The target is an Mth938-like domain-containing protein from Arenimonas, or possibly one domain of it: MQITQELPDFRYLCRGVSAGGVLVNERELRASFLLTPHELVEDWTLDTLTAADDAHWQRVLDLQPALFILGTGDVQAFPAPKQLAFFLQRGIGFETMNNAAAARTFNILAQEGRNVVAGFLIAQ

The starting design is a 63-residue minibinder: MRELSEEEFESLLRERFEEVDRRAGFEPGGDGADDDEDFKAFAAAMRNSPAGWSFVQRLLAEQ

The two are predicted to dock like this:
């Protein structure tokens, strides 16, 4: 008896990461963005973790994540305690990593049907 | 119910990490050393979040 796996209900996969951008499906995104399994948000104007303010984080909250994975560029940057507290006070997991790790983590979580939001910082 | 050692837990996660990466056609952009660092970041995130624990439970149920 063959077990047939149902197709995941998601639209986006990360296909690669370079210093200049992240390939999502067929498009290379060269500016910072937010991504869920079903939505792509391209107007997220944040270049570095230290520049983030509450308006940047509110854009993430609007996507209703259970877990926020932030790719901080070529190397992992670590959030300030206030930035961690912003998400943890709201019951949202918040993890940072480099962009390649974030893309690969997003792909796995998207296939499991989780409320994951990924952000990617792409320095100009 | 199965009890998994930490070593078995990480091995199952690594297999899934590599399988999903291959199916997505992900180009790692370098040598294999970066793969181990990327996996370690993924595994740490899974340990640190309720979403990560739920992923592990779902993975085990697919066995």
């Amino acid at each position: 008896m063959q077990i047939t796996q149902e197709l995941p209900d998601f639209r986006y996969l990360c296909r690669g990461v370079s210093a200049g951008g992240v390939l999502v499906n067929e498009r290379e995104l060269r500016a910072s963005f937010l991504l869920t399994p079903h939505e792509l948000v391209e107007d997220w104007t944040l270049d570095t973790l230290t520049a983030a303010d509450d308006a940047h984080w509110q854009r993430v909250l609007d996507l209703q994540p259970a877990l926020f994975i932030l790719g901080t560029g070529d190397v992992q940057a670590f959030p300030a305690p206030k930035q961690l507290a912003f998400f943890l006070q709201r019951g949202i997991g918040f993890e940072t990593m480099n962009n390649a790790a974030a893309a690969r983590t997003f792909n796995i979580l998207a296939q499991e049907g989780r409320n994951v939001v990924a952000g990617f910082l792409i320095a100009q | 119910m199965r009890e998994l050692s930490e070593e078995e837990f990480e091995s199952l996660l690594r297999e899934r990490f590599e399988e999903v990466d291959r199916r997505a056609g992900f180009e790692p952009g370098g040598d294999g050393a970066d793969d181990d660092e990327d996996f370690k970041a993924f595994a740490a995130a899974m340990r640190n979040s309720p979403a990560g624990w739920s992923f592990v439970q779902r993975l085990l149920a697919e066995q």

The site centers on a target helical stretch from A100 to E112, flanked by the R15 to S18 strand and by strand residues L67, E95 and M97. Three binder helices and a loop meet this surface. Every structure and outcome here is a computed prediction, and nothing has been measured in an assay. All mutations are in the binder, and each mutant is built on the running best and compared with it.

## D38Y, A45H, R58Y and E62N

True or false: this mutant is predicted to bind less tightly than the starting design. True, by a wide margin. Binder D38, in helix 2, originally lies against target A100 and A101 and forms a salt bridge with target R104, which tyrosine cannot do. The other mutations alter positions near target E95, R114 and E112. No reliable pose emerges, and the blame cannot be divided.

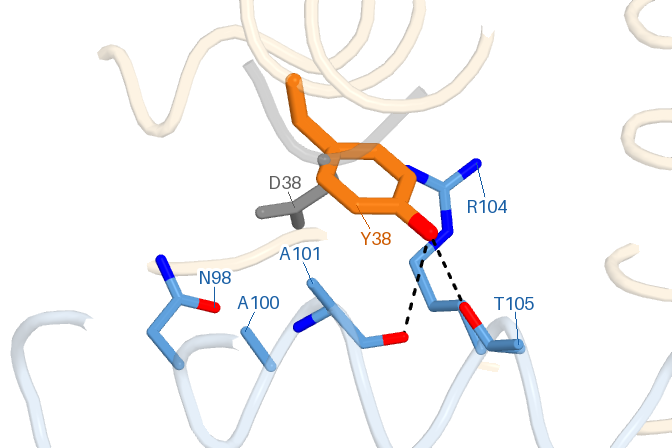
D38Y near target A100, A101 and R104, with the old side chain gray, the new one orange and target residues blue. Here and below, any dashes link polar atoms that lie close in one sampled model; the discussion ignores those that don't recur across predictions.

## A24E, F26H, D38T and M46D

What consequence do these mutations have for predicted binding? It becomes much weaker, with no dependable pose. Binder A24, F26 and M46 offer nonpolar surface to target L13, the R15 strand and L109, respectively. All become polar or charged while D38 loses its charge, so there are several plausible causes.

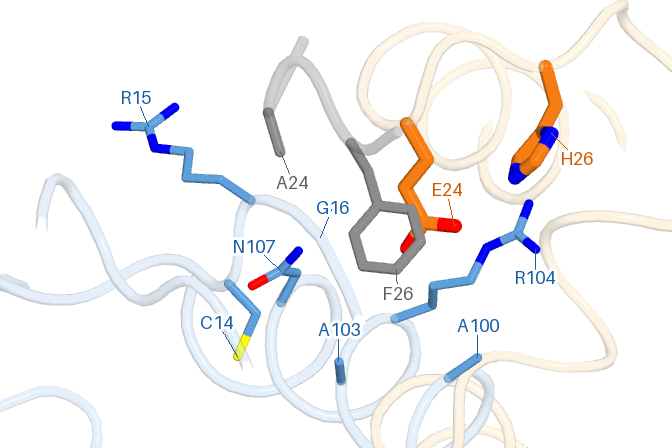
F26H and A24E, laid onto the earlier pose, near target R15, G16, A103 and R104.

## M46V

Tighter or looser predicted binding after M46V? Neither, really. The methionine in helix 2 reaches target L109, while the shorter valine makes no lasting contact. That touch seems to contribute little, and methionine stays.

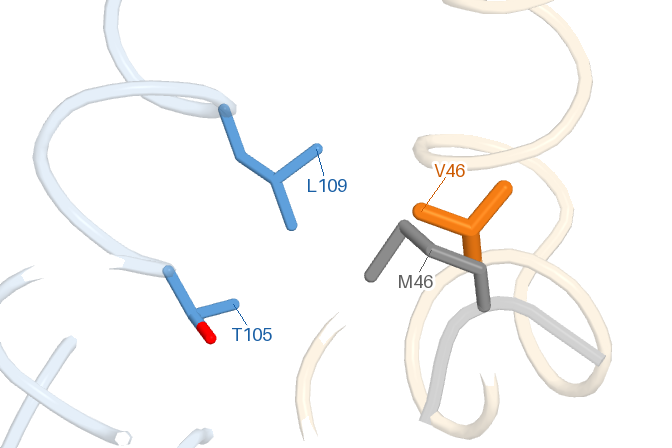
M46V beside target T105 and L109.

## D38F

True or false: the D38F mutant is predicted to bind less tightly than the running best. True. Phenylalanine still rests against target A101 and R104, but the salt bridge and the contact with target A100 disappear. Binder F42 also loses target I108. A small, negative side chain apparently suits this spot better than a ring.

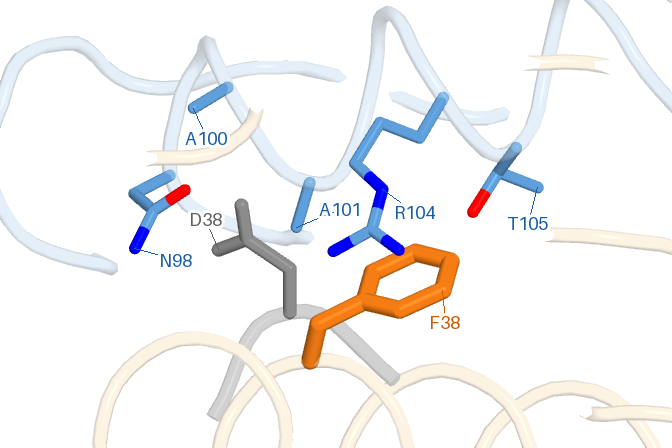
D38F among target A100, A101 and R104.

## A24V

What does A24V do to predicted binding? It strengthens it. In helix 1, alanine touches target L13 and hydrogen-bonds through the backbone to target R15, whereas valine leans on target N107. Binder R23 gains a hydrogen bond to target Q111, and binder E27 and G29 pair their backbones with target V17. Binder F55 loses target L109, but E62 moves clear of the like-charged target E112.

The extra bulk may seat the neighboring loop better along the target strand. A24V joins the running best.

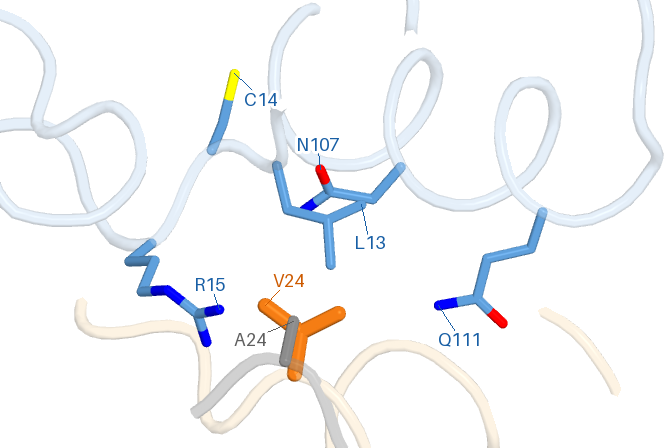
A24V near target L13, R15, N107 and Q111.

## E37I

Is predicted binding tighter or looser after E37I? Looser. The helix 2 glutamate only grazes target N98, and isoleucine finds target R104. Despite some new packing elsewhere, binder D35 loses its salt bridge to that arginine, D38 loses target A100, and E27 loses its backbone bond to target V17. The new contact may come at its neighbors' expense.

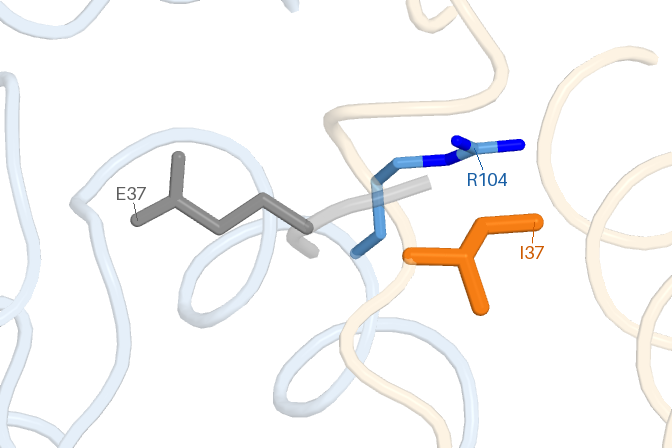
E37I beside target R104, with the old binder laid onto the new pose.

## M46I

True or false: the M46I mutant is predicted to bind less tightly than the running best. False; the two are roughly equal. Isoleucine only brushes target L109, and binder S54's hydrogen bond to target R114 becomes a backbone one. As with valine, loosening the leucine contact seems to cost little. Methionine stays.

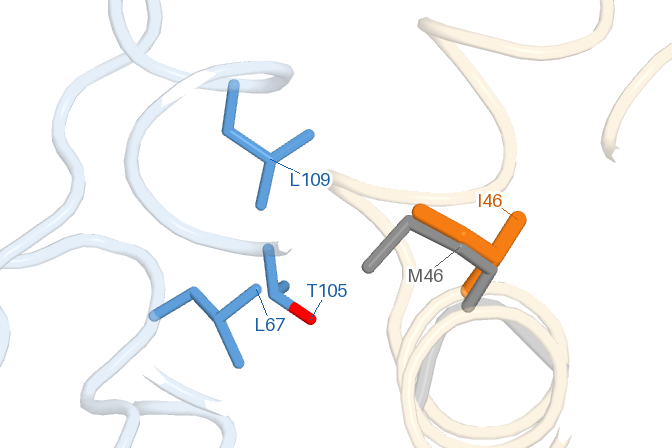
M46I near target L67, T105 and L109.

## E27L

What consequence does E27L have for predicted binding? Essentially none. This loop position bonds to target R15 and V17 through its backbone, which may explain why the side chain can change. Leucine keeps the R15 bond, although it and binder F26 and G29 all lose their links to target V17. The contacts don't explain why those losses cost so little. E27 is retained.

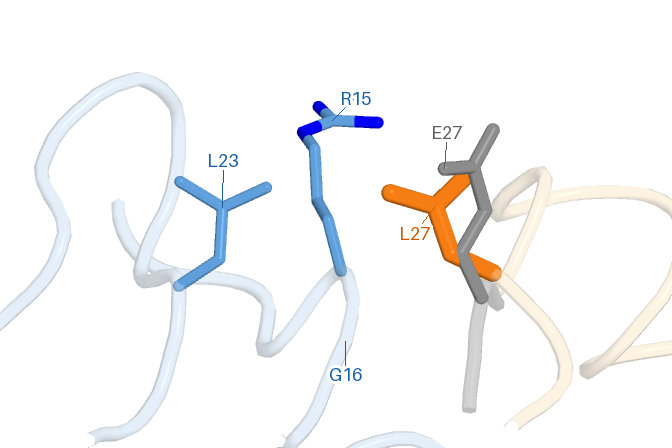
E27L beside target R15, G16 and L23.

## G32L

Tighter or looser predicted binding after G32L? Tighter. Glycine has no side chain and makes no consistent contact from the loop, while leucine settles against target V17 and S18. Covering more of the strand probably helps, and replacing glycine may also steady the loop. The gain comes even though binder E62 again approaches target E112. G32L is carried forward.

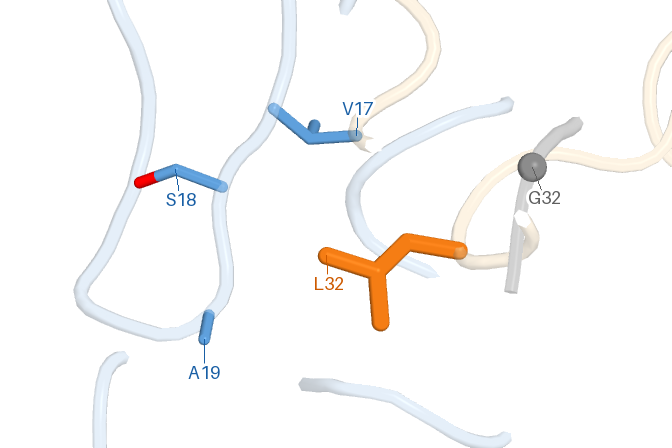
G32L next to target V17, S18 and A19.

## L32I, A33L, E37R and E62H

True or false: this mutant is predicted to bind less tightly than the running best. True, and the drop is large. Isoleucine, which branches closer to the backbone, fails to keep L32's hold on the target strand. Binder L33 reaches target R104, R37 finds no partner, and H62 merely skims target E112. Binder E27 and G29 lose their backbone bonds to target V17. The loop appears to be unseated, though no one mutation can be blamed.

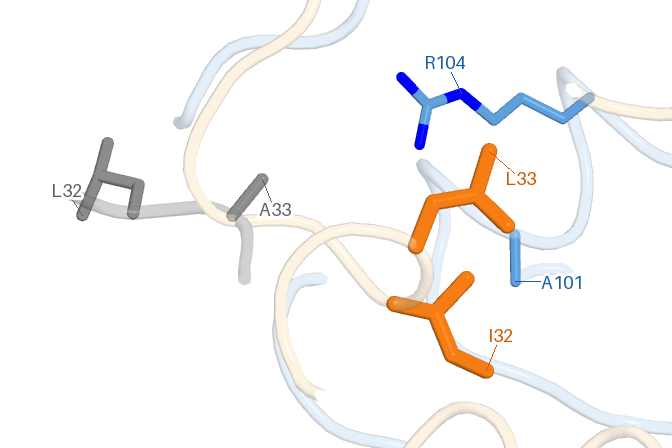
L32I and A33L with target A101 and R104, the old binder laid onto the new pose.

## F26L

What does F26L do to predicted binding? It weakens it greatly. The loop phenylalanine sits between the target's strand, at R15 and G16, and its helix, at A103 and R104. With leucine, no credible pose is found. Since leucine is also hydrophobic, this pocket probably needs the size and flat shape of the ring.

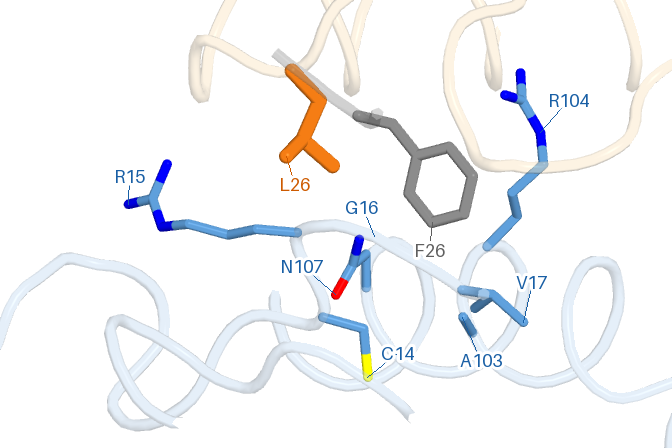
F26L among target R15, G16, A103 and R104.

## E27F, D38Y, F55R and R58K

Tighter or looser predicted binding with this combination? Much looser, and the pose is too uncertain to interpret. Besides adding a ring to the loop, it removes D38's charge beside target R104 and puts arginine where binder F55 covers target I108, L109 and E112. It also changes binder R58, by now in a salt bridge with target E112. The result fits the earlier cost of a ring at position 38, without isolating it.

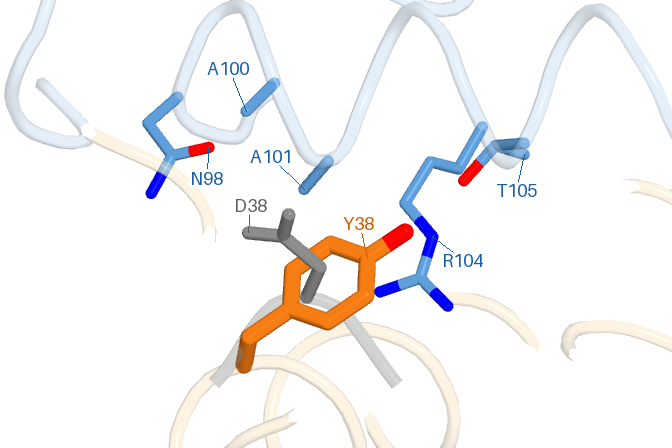
D38Y near target A100, A101 and R104.

## D35L, A45L, A51E and S54E

True or false: this mutant is predicted to bind less tightly than the running best. False; it is expected to bind more tightly. In helix 2, L45 extends alanine's contact with target E95 to the hydrophobic target L67 and M97. Binder L35 trades a salt bridge for packing against target R104. In helix 3, E51 gives up target L67 and makes a backbone hydrogen bond to target R114, while E54 loses serine's bond to that arginine.

Binder L32 also shifts from target V17 toward A19, and E62 clears target E112. The broader coverage by L45 is a plausible contributor, but it is never tested alone. All four mutations are carried forward.

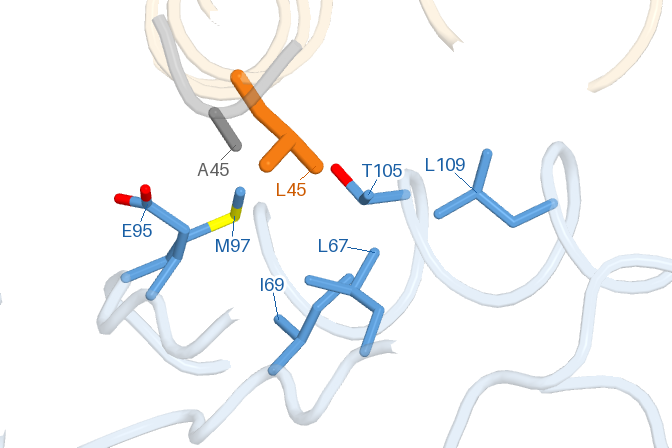
A45L near target L67, I69, E95 and M97.

## D21S, R23P, E27Q and D34F

What consequence do these mutations have for predicted binding? It becomes far weaker. Binder S21 cannot keep the salt bridge to target R104, and P23 drops the hydrogen bond to target Q111 while putting a helix breaker in helix 1. Binder F34 reaches target R104, but the pose moves, and F26, Q27 and G29 lose contacts with the target strand. Any of several disruptions could be responsible.

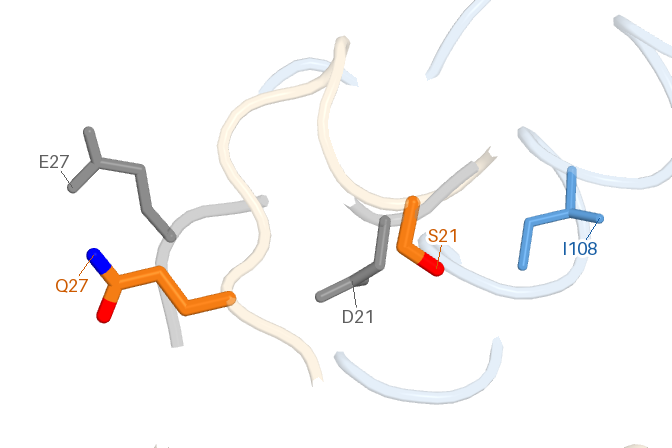
E27Q and D21S with target I108, the old binder laid onto the new pose.

## F26Q, E27F, P28F and L45N

Tighter or looser predicted binding after these mutations? Far looser, with no trustworthy pose. Three consecutive loop residues along the target strand change, and a polar asparagine replaces the leucine facing target L67 and M97. Given F26L, losing the ring at position 26 could be enough, but the other mutations may add to the cost.

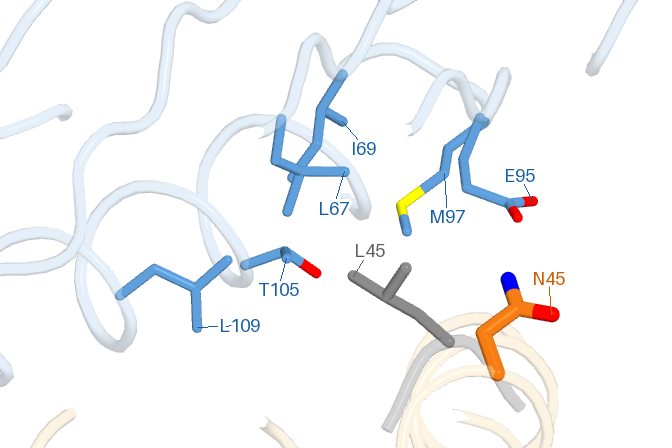
L45N, laid onto the earlier pose, near target L67, E95 and M97.

## E19R

True or false: the E19R mutant is predicted to bind less tightly than the running best. False; binding comes out about equal. Neither side chain at this helix 1 position holds a contact with the target, which likely explains why reversing the charge matters so little. E19 stays.

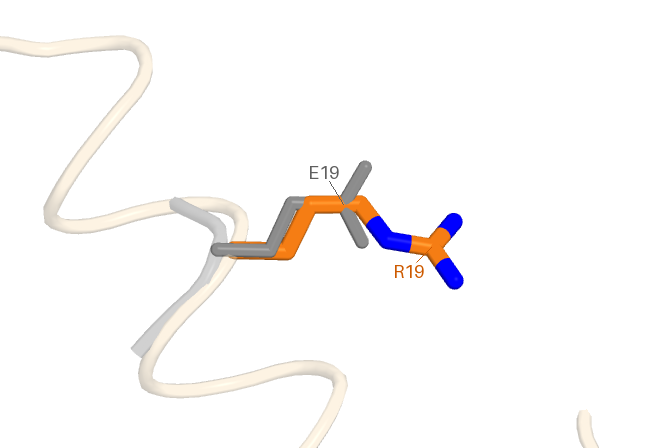
E19R, with no target residue close enough to be drawn.

## D21E, E27K, L35P and A41G

What do these mutations do to predicted binding? They weaken it sharply. Binder E21 keeps the salt bridge to target R104 but not the packing. Binder K27 keeps its backbone bond to target R15 while losing target V17 and L23. In helix 2, P35 and G41 retain only faint contact with target R104 and M97, respectively. Proline and glycine both tend to destabilize helices, a possible cause that isn't tested separately.

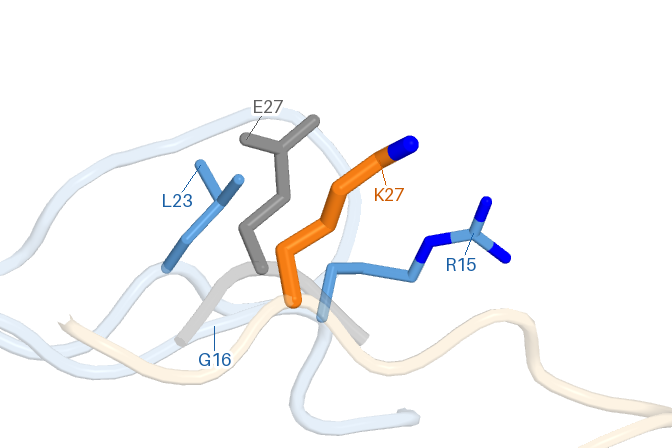
E27K beside target R15, G16 and L23.

## D21Q

Tighter or looser predicted binding after D21Q? Much looser. Glutamine in helix 1 still lies against target R104 and adds hydrogen bonds to that residue's backbone and to target N107, but the salt bridge is gone. Although some contacts form elsewhere, binder F17 loses target I108, E27 loses target L23, and G29 loses target V17. Aspartate's charge and short reach both plausibly matter, and D21 stays.

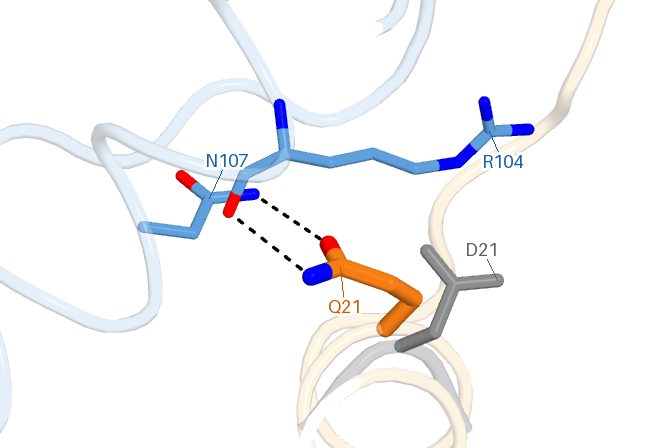
D21Q between target R104 and N107.

## The resulting design

The overall best carries A24V, G32L, D35L, A45L, A51E and S54E. It has a confidently modelled interface and is predicted to bind far more tightly than the start.

Its sequence is: MRELSEEEFESLLRERFEEVDRRVGFEPGGDLADLDEDFKAFAALMRNSPEGWEFVQRLLAEQ

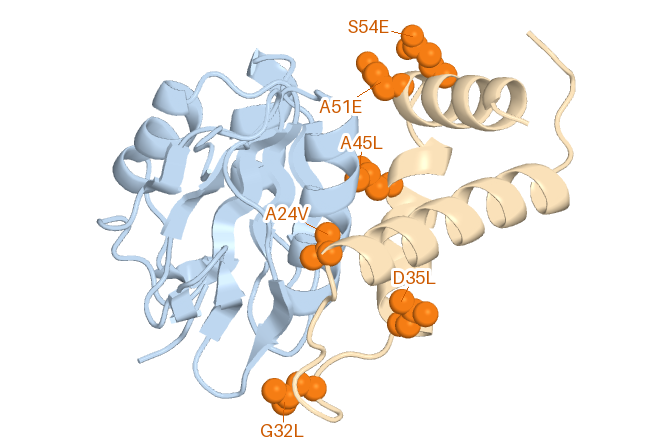
The whole final complex, with the target pale blue, the binder pale orange and side chains that differ from the start as orange spheres.

## What this target wants

The predictions favor a binder that surrounds target R104, with aspartates at binder positions 21 and 38 for salt bridges and phenylalanine at 26 between the target's helix and strand. Single mutations at each of these are costly.

They also favor a loop lying along that strand, with backbone bonds from binder positions 27 and 29 and leucine at 32. Valine at 24 improves on alanine, and rests against target L13 in the final model. Binder F17, V20, F42 and F55 cover the target helix around I108, though none is tested alone. Leucines at 35 and 45 belong to a favorable combination, the latter reaching target L67 and M97.

Binder position 19 tolerates arginine, 27 leucine, and 46 valine or isoleucine. The predictions argue against shrinking F26, neutralizing D21, putting a ring at 38 or isoleucine at 37, and, less directly, placing proline or glycine in the helices. A new contact is no help when the surrounding ones pay too much for it.